The target is the bacterial recombination-associated protein RdgC.

Target sequence: MTKLLKGTITRTIFKPDKNPKNISDIRESLERFAFKKIDPMDIRDESTGWVDAIMSFDSKNYSSLMHDRFMIFALRTDKFSFSASQIRPHLEEAEHVFKIENNLDYIAAQQRKEIKEQVIKKLKMNSIPKVTITEVAWDMESNLVHLFSQSSQVVVRFTDIFEKTFEVNLETIELYDSMKQIKGTGRIEPVFGKIWSVQ

Starting nanobody, numbered sequentially along the chain: DVQLQESGGGLVQAGGSLRLSCAASGSDIGSAGVGWWRQAPGKEREFVARIFLAGIIILADSVKGRFTISIDSAENTLALQMNRLKPEDTAVYYCFARRGQEYWGQGTQVTVSS

Backbone model:
């Protein structure tokens, strides 16, 4: 039965086009694309990279990497997001100060853009980004990769960085769709090798 | 959006047992990566046990063979069975869940007397 457990665990399953390398090479590859915190002075609002599955701040040691036949690690994304209502008061103040200091009645479009960029940098320096961590389990026996998310943004970020990290191409496997087709009977039959692209 | 509440802590003599429970609200605990961490006075928080979303269970070396982690889906609770307790197991024990974001309980005190 597709619902053997209360709350089916949401995941997307991939098949890499190459067999996995040894654990030492995998660890080195993860370190090359390790998560790095966002520099508040950077114009980027988002950073994505690999972390240890237990220690979400650890992007170097991966003490929990290999367990039985599984390689377990995580994808971390830090993202700053500010609403218009968060920005507007600070932007209005900054524009007002700029006009007074430069004896101006009007602010040119390029100057307005630069002032907004400075306001956002200040907000980043005084804020904490949203941290999203998604568990990954790579079954080394079947060479199937389980990403524990179906969010399109997480899937896109994951596939991009995973293919770069391990120099492979990923193919999505849609076991859920096959189970959904028999859901009404209460019977479950896993369909291996059937491939369905959701991209 | 997930709220976690620990219970079951207390005072116990060395060699004894305790069972901690963590009740989850706002989400199905079985759909999250869940675990236990602990913090002794003056020390950094340390990992105790985890159930990954893949169903794999990992325990810290210091508690292997003595502690057991489990989920009760019917009660929507995470449990930690602690046997053969030692004075060095004395700590505040925190329930933890990860479902994209990380959620923590307020902690429950475990004190093991010699």
């Amino acid at each position: 039965m597709t619902k053997l457990l209360k709350g089916t665990i949401t995941r997307t399953i991939f098949k890499p086009d190459k067999n996995p390398k040894n654990i030492s090479d995998i660890r080195e590859s993860l370190e090359r694309f390790a998560f790095k915190k966002i520099d508040p002075m950077d114009i980027r609002d988002e950073s994505t990279g690999w972390v240890d599955a237990i220690m979400s701040f650890d992007s170097k040691n991966y003490s929990s990497l290999m367990h039985d036949r599984f390689m377990i690690f995580a994808l971390r994304t830090d993202k700053f997001s500010f609403s218009a209502s968060q920005i507007r008061p600070h932007l209005e103040e900054a524009e007002h100060v700029f006009k007074i200091e430069n004896n101006l009645d009007y602010i040119a479009a390029q100057q307005r853009k630069e002032i907004k960029e400075q306001v956002i940098k200040k907000l980043k320096m005084n804020s904490i980004p949203k941290v999203t961590i998604t568990e990954v389990a790579w079954d080394m026996e079947s060479n199937l990769v389980h990403l524990f998310s179906q969010s399109s943004q997480v899937v896109v970020r994951f596939t991009d960085i995973f293919e770069k990290t391990f120099e492979v191409n990923l193919e999505t496997i849609e076991l859920y769709d096959s189970m959904k087709q028999i859901k009404g009977t209460g019977r479950i039959e896993p369909v291996f090798g059937k491939i369905w692209s959701v991209q | 959006d997930v709220q976690l509440q620990e219970s079951g802590g207390g005072l116990v003599q060395a060699g004894g047992s305790l069972r901690l429970s963590c009740a989850a609200s706002g989400s199905d605990i079985g759909s999250a990566g869940v675990g236990w961490w602990r913090q002794a006075p003056g020390k950094e928080r340390e990992f105790v046990a985890r159930i990954f979303l893949a169903g794999i269970i990992i325990l810290a070396d210091s508690v292997k063979g003595r502690f057991t982690i489990s989920i009760d889906s019917a009660e929507n609770t995470l449990a930690l069975q602690m046997n053969r307790l030692k004075p060095e197991d004395t700590a505040v024990y925190y329930c933890f869940a990860r479902r994209g974001q990380e959620y923590w309980g307020q902690g429950t005190q475990v004190t093991v007397s010699s």

All structures and effects described here were predicted by computation, not measured in experiments.

## Variant 1: positions 53 and 100

With the binder mutations Leu53→Phe and Gly100→Trp in place, predicted binding was weaker than for the starting design, which remained the reference. Leu53, in CDR2, had rested against target Ile9, Glu135 and Phe148, with a backbone hydrogen bond to Glu135. Gly100, in CDR3, had hydrogen-bonded backbone to backbone with target Ile133. The variant could not be placed reliably, and either larger side chain may have crowded these close approaches.

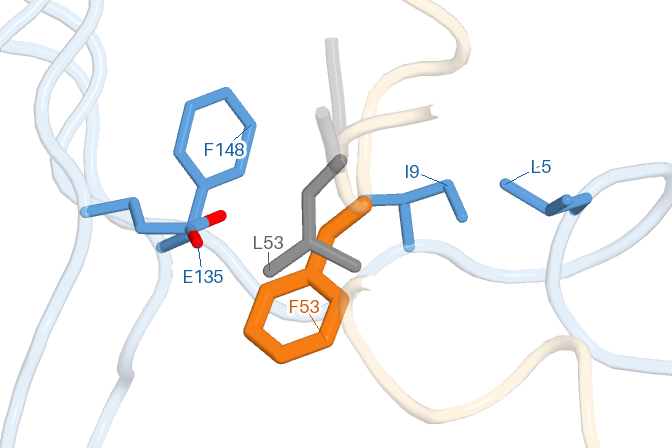
Leu53→Phe near target Ile9, Glu135 and Phe148, with the old side chain gray, the new one orange and target residues blue. Dashes in these pictures mark polar contacts in a single prediction; the text goes by what most predictions agree on, which may be fewer bonds.

## Variant 2: positions 30 and 54

Gly30→Met with Ala54→Gly yielded a binder predicted to grip the target about as firmly as the reference. Met30, in CDR1, reached target Phe192, while Gly54 only grazed target Phe148, against which the alanine had sat. The binder shifted, gaining a salt bridge from Arg98 to target Glu135 but losing Leu53's contacts with that glutamate. Gains and losses may have canceled, and neither mutation was kept.

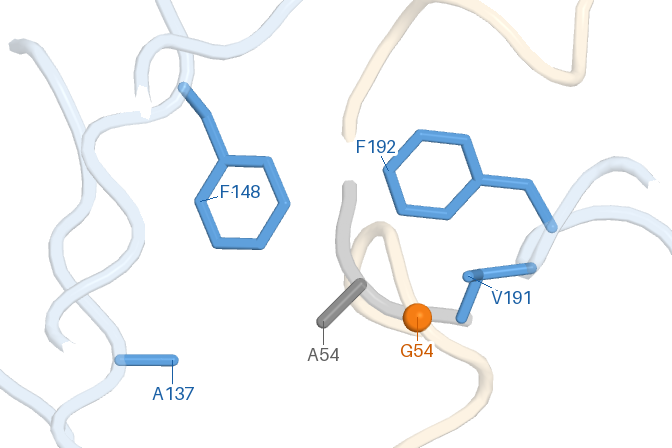
Ala54→Gly with target Ala137, Phe148, Val191 and Phe192.

## Variant 3: position 32

With Ala32→Leu, predicted affinity stayed about where it was. Neither side chain made lasting contact with the target from this CDR1 position. The binder again shifted, trading Leu53's contacts with target Glu135 for the Arg98 salt bridge, apparently to no net benefit. Ala32 was retained.

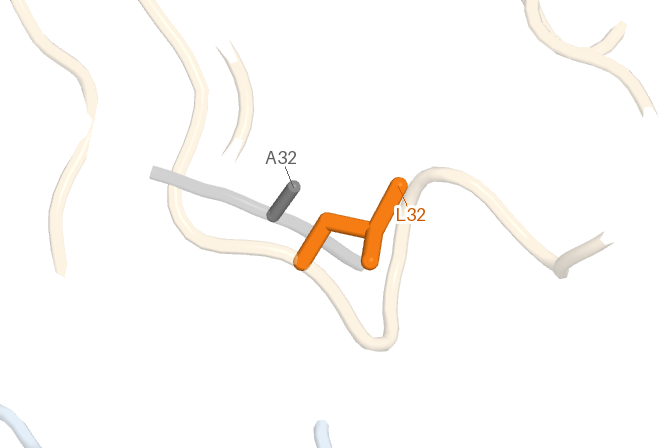
Ala32→Leu, with no target residue close enough to be drawn.

## Variant 4: positions 28 and 54

With the reference as the baseline, Asp28→Thr and Ala54→Val raised predicted affinity. Position 28 had no steady contact before or after. Val54, however, extended the alanine's contact with target Phe148 to Phe70 and Ala137, suggesting that its branched side chain filled a hydrophobic patch more completely. The binder also shifted, repeating the exchange at target Glu135 and bringing its Ser73 against target Thr2. Neither mutation was tested alone, and both passed into the new reference.

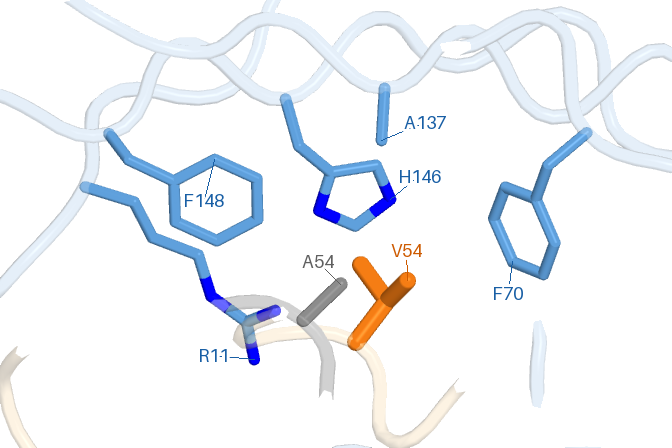
Ala54→Val with target Phe70, Ala137 and Phe148.

## Variant 5: positions 33 and 101

Incorporating Gly33→Thr and Gln101→Phe was predicted to reduce affinity. Gly33 had brushed target Glu135, and Gln101 had lain against target Lys130. No dependable binding geometry emerged. Threonine may have lacked room, or phenylalanine may have suited the charged lysine less well than glutamine did. Both were discarded.

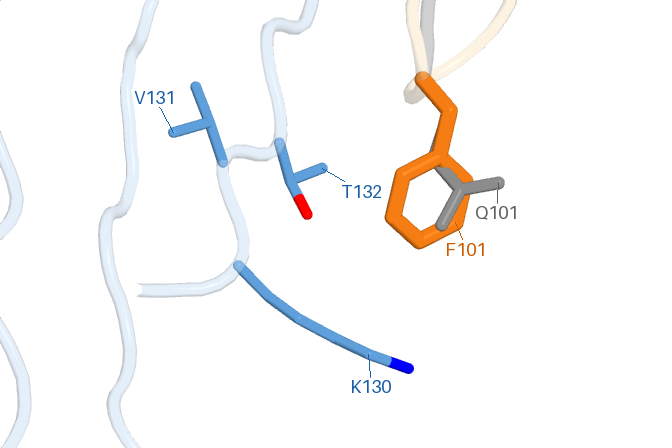
Gln101→Phe with target Lys130, Val131 and Thr132.

## Variant 6: positions 33 and 98

When Gly33→Leu and Arg98→Phe were modeled, the complex was strongly destabilized. Arg98 had touched target Ile133, hydrogen-bonded to the backbone of target Ala53 and paired with target Glu135. Phenylalanine could supply neither polar interaction, and leucine added bulk at position 33, close to the same glutamate. With no reliable placement, the cause remained uncertain, and the reference stood.

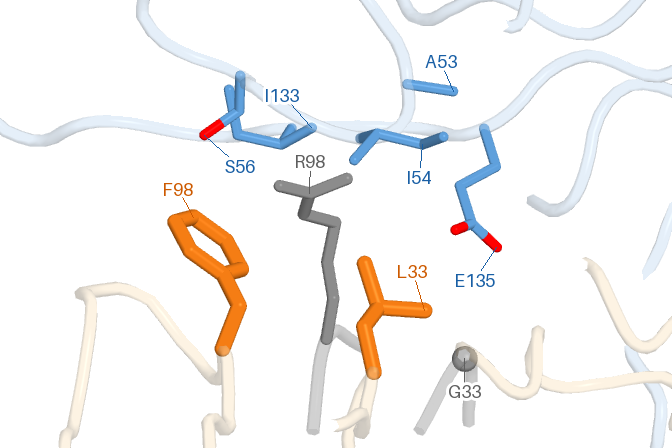
Arg98→Phe and Gly33→Leu with target Ala53, Ile133 and Glu135.

## Variant 7: position 58

With Ile58→Asn in place, predicted binding was far weaker than for the reference. The CDR2 isoleucine had lain against target Ile54 and His67, whereas the variant found no convincing position on the target. A small polar amide was probably a poor replacement for the nonpolar surface covering those loop residues. The mutation was rejected.

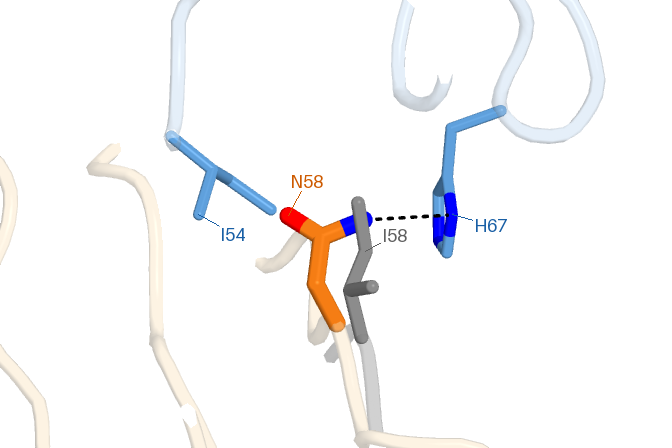
Ile58→Asn with target Ile54 and His67.

## Variant 8: positions 50 and 55

Arg50→Leu with Gly55→Val yielded a binder expected to hold the target much less firmly. Arg50 had formed a salt bridge with target Glu135 and a hydrogen bond to the backbone of target Ala53, both impossible for a leucine side chain. Gly55 had only skimmed target Trp196, but valine could have strained the CDR2 loop. The complex could not be modeled with confidence, and both mutations were dropped.

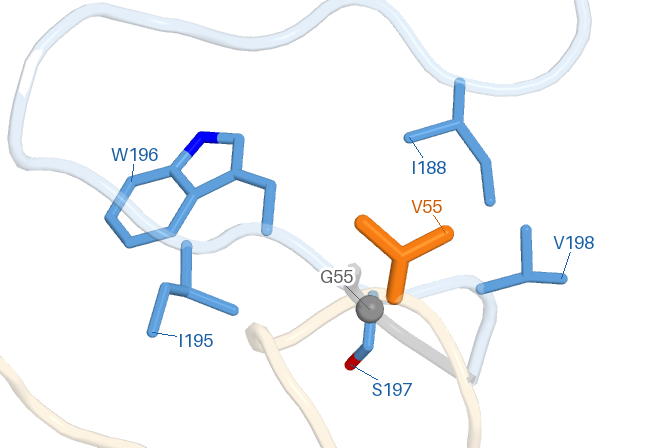
Gly55→Val, with the variant laid onto the earlier design's pose, beside target Ile195, Trp196 and Ser197.

## Variant 9: positions 28 and 52

With Thr28→Val and Phe52→Tyr, predicted affinity fell. Position 28 again made no stable contact. Phe52 had touched target Ala53, Ile54, Ile72 and Glu135. Tyr52 gained a hydrogen bond to Glu135 and a contact with target Phe148, but left Ala53 and Ile54. As the binder moved, Leu53 lost target Phe148 and Val54 lost target Phe70. The new hydrogen bond seemingly did not repay the lost hydrophobic packing, and the reference was unchanged.

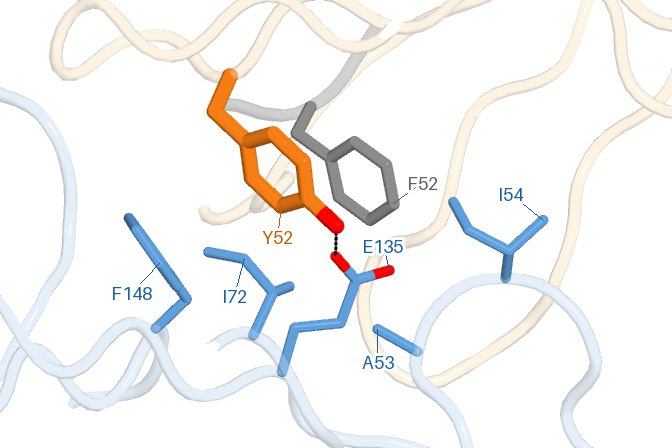
Phe52→Tyr with target Ala53, Ile54, Ile72, Glu135 and Phe148.

## Variant 10: positions 28 and 51

Relative to the reference, Thr28→Trp and Ile51→His lowered predicted affinity. Neither original residue had touched the target consistently, and the variant had no trustworthy placement, so the contacts offered no explanation. Neither mutation was carried forward.

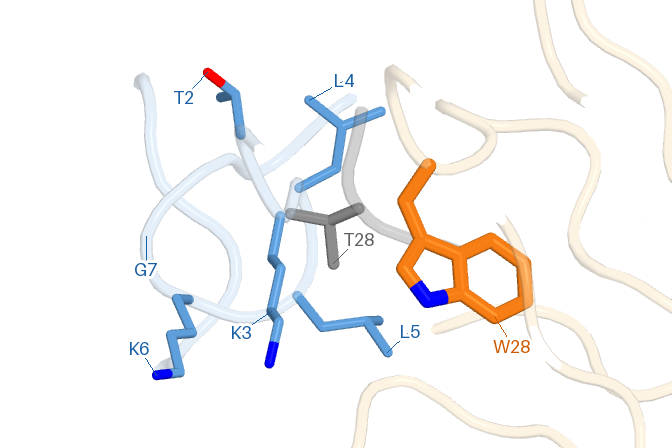
Thr28→Trp near target residues Thr2 through Gly7.

## Variant 11: positions 55 and 98

Incorporating Gly55→Leu and Arg98→Phe was predicted to reduce affinity sharply. No credible complex was obtained. Phenylalanine again removed the arginine's bonds to target Ala53 and Glu135, while leucine replaced a glycine lying close to target Trp196. Each position had featured in an earlier large loss, but always alongside another mutation, so their effects could not be separated. The reference stood.

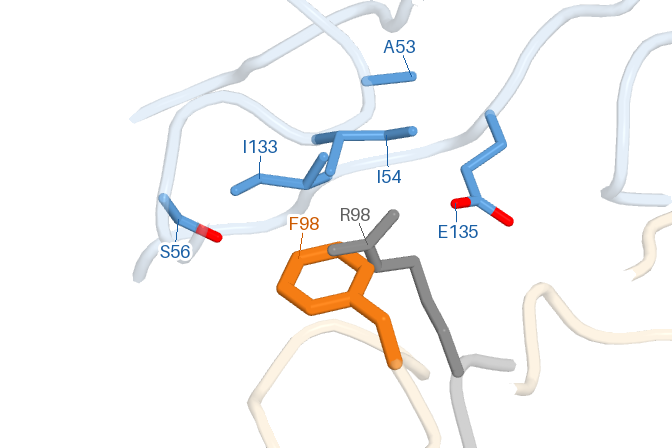
Arg98→Phe with target Ala53, Ile133 and Glu135.

## Variant 12: positions 51 and 58

When Ile51→Arg and Ile58→Tyr were modeled, the complex was stabilized. Arg51, like the isoleucine before it, made no persistent target contact. Tyr58 kept the contacts with target Ile54 and His67 and added target Ser64. Unlike asparagine, tyrosine offered a broad ring to cover these loops, a plausible though unisolated source of the gain. The binder resettled, with Phe52 reaching target His67 and Leu53 recovering its backbone bond to target Glu135, although a few other contacts lapsed. This variant became the reference.

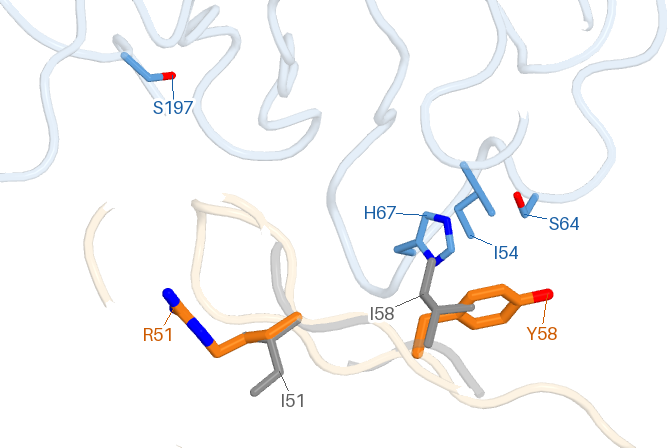
Ile58→Tyr and Ile51→Arg with target Ile54, Ser64, His67 and Ser197.

## Variant 13: positions 28 and 98

With Thr28→Tyr and Arg98→Met in place, predicted binding was weaker than for the reference. Thr28 had by now come to rest against target Gly7, and Tyr28 met target Lys6 instead. Met98 preserved the contact with target Ile133 but gave up the hydrogen bond to target Ala53, with no new contact in return. Either change could have been responsible, and neither was kept.

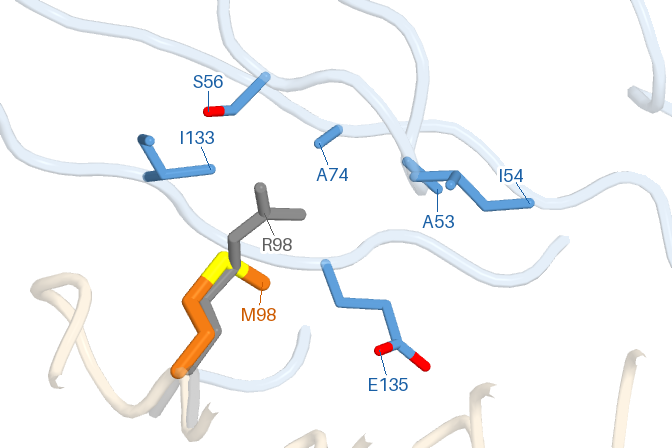
Arg98→Met with target Ala53, Ile133 and Glu135.

## Variant 14: position 98

Arg98→Leu yielded a binder predicted to grip the target more firmly. Leucine also kept target Ile133 and surrendered the hydrogen bond to target Ala53, so that bond was evidently dispensable. Elsewhere, Phe52 regained target Ala53, and Val54 picked up contact with target Ala137 and a backbone hydrogen bond to target Glu135. A compact hydrophobic side chain beside Ile133 may have let CDR2 seat more closely. Leu98 entered the reference.

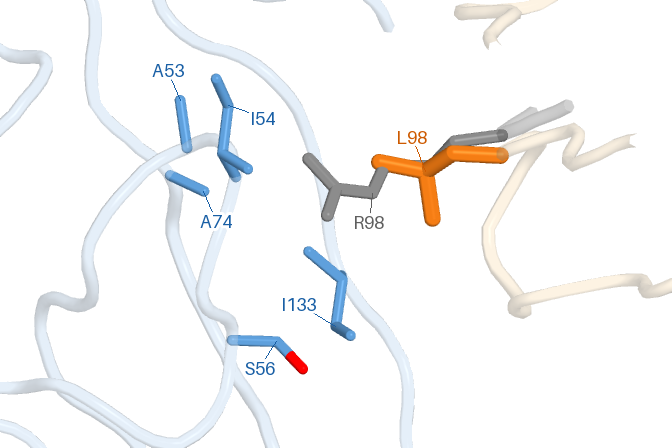
Arg98→Leu with target Ala53, Ile54, Ser56 and Ile133.

## Variant 15: position 53

With Leu53→Tyr, predicted affinity fell steeply. Tyrosine kept target Phe148 and the backbone bond to target Glu135, but exchanged packing against Ile9 and Glu135 for contact with target Arg11. The binder shifted, costing Phe52 its contact with target His67, and Val54 both target Phe70 and its bond to Glu135. The ring appeared too large to fit without dislodging its neighbors, and Leu53 stayed.

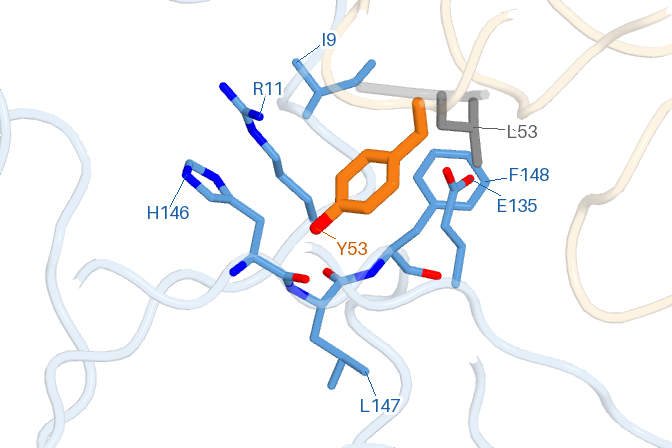
Leu53→Tyr with target Ile9, Arg11, Glu135 and Phe148.

## Variant 16: position 53

Measured against the reference in the model, Leu53→Trp greatly lowered affinity. The variant could not be positioned with any certainty and was discarded. Together with the tyrosine result and the earlier phenylalanine double mutant, this suggested that the space between target Ile9, Glu135 and Phe148 accommodated leucine but not an aromatic ring.

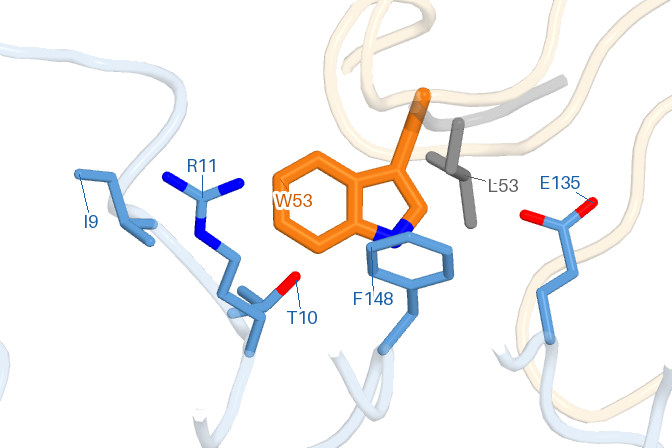
Leu53→Trp with target Ile9, Arg11, Glu135 and Phe148.

## Variant 17: position 98

Incorporating Leu98→Met was predicted to reduce affinity. Both side chains touched target Ile133, so the contacts did not explain the difference. Branched leucine may have fitted more snugly than the longer, more flexible methionine, consistent with the loss in the earlier Met98 variant. Leu98 was retained.

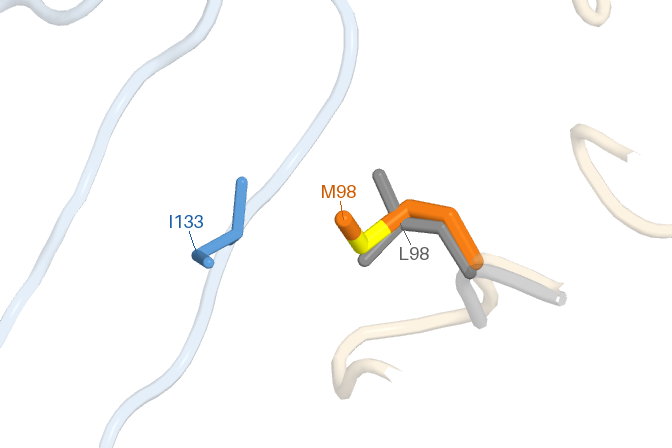
Leu98→Met with target Ile133.

## Variant 18: positions 52 and 56

When Phe52→Arg and Ile56→Tyr were modeled, the complex was severely destabilized. Phe52 had been enclosed by target Ala53, Ile54, His67, Ile72 and Glu135, and Ile56 had lain against target His67, Phe70 and Ile72. No reliable arrangement was found. Introducing a charge and extra bulk into this largely hydrophobic cluster probably disrupted it, though the two effects were not separated. Both mutations were rejected.

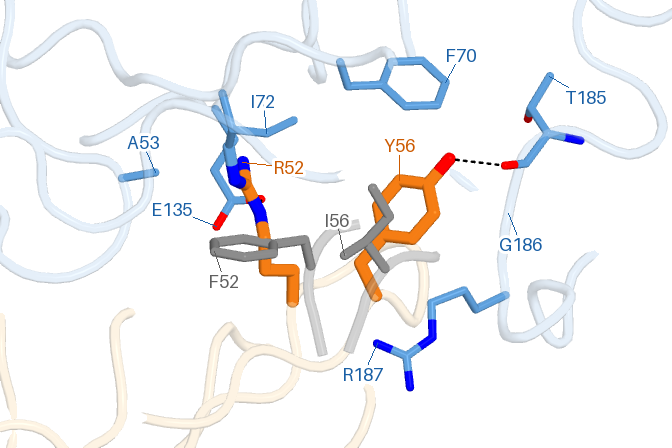
Phe52→Arg and Ile56→Tyr with target Ala53, Phe70, Ile72 and Glu135.

## The resulting design and what the target favored

The best design was variant 14, which carried Asp28→Thr, Ile51→Arg, Ala54→Val, Ile58→Tyr and Arg98→Leu. It was predicted to bind far better than the starting nanobody, through a confidently modeled interface.

Final sequence: DVQLQESGGGLVQAGGSLRLSCAASGSTIGSAGVGWWRQAPGKEREFVARRFLVGIIYLADSVKGRFTISIDSAENTLALQMNRLKPEDTAVYYCFALRGQEYWGQGTQVTVSS

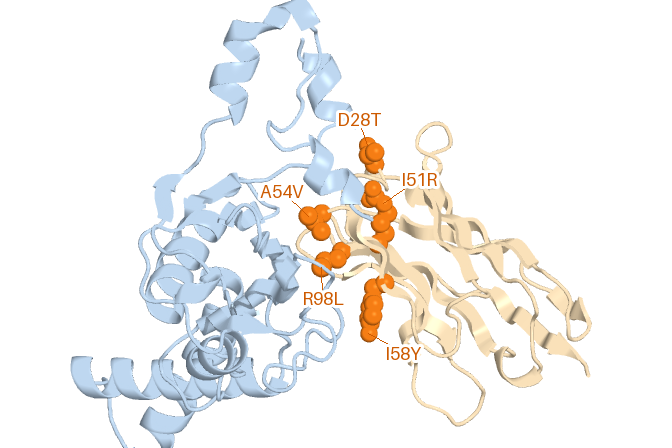
The whole final complex, with the target pale blue, the binder pale orange and the side chains that differ from the start shown as orange spheres.

The predictions favored an interface carried mainly by a closely fitted, hydrophobic CDR2. Binder Phe52 and Ile56 covered the region around target His67 and Ile72, and Leu53 fitted between target Ile9 and Phe148. Position 54 appeared to suit a small branched residue against target Phe70, Ala137 and Phe148, and position 58 a broad ring against target Ile54, Ser64 and His67. Framework Trp37 and Phe47 completed the cover over target Ile54.

Target Glu135 was the polar anchor, receiving a salt bridge from binder Arg50 and backbone hydrogen bonds from Leu53 and Val54. In CDR3, the predictions favored leucine over arginine or methionine at position 98, beside target Ile133. Binder Gly100 bonded to that isoleucine's backbone, and Glu102 to target Ser56.

The clearest things to avoid were aromatic rings at binder position 53 and a small polar residue at 58. On the less certain evidence of paired mutations, the predictions also favored keeping Arg50, Phe52 and Ile56, avoiding phenylalanine at 98, and leaving the glycines at 33, 55 and 100 unenlarged.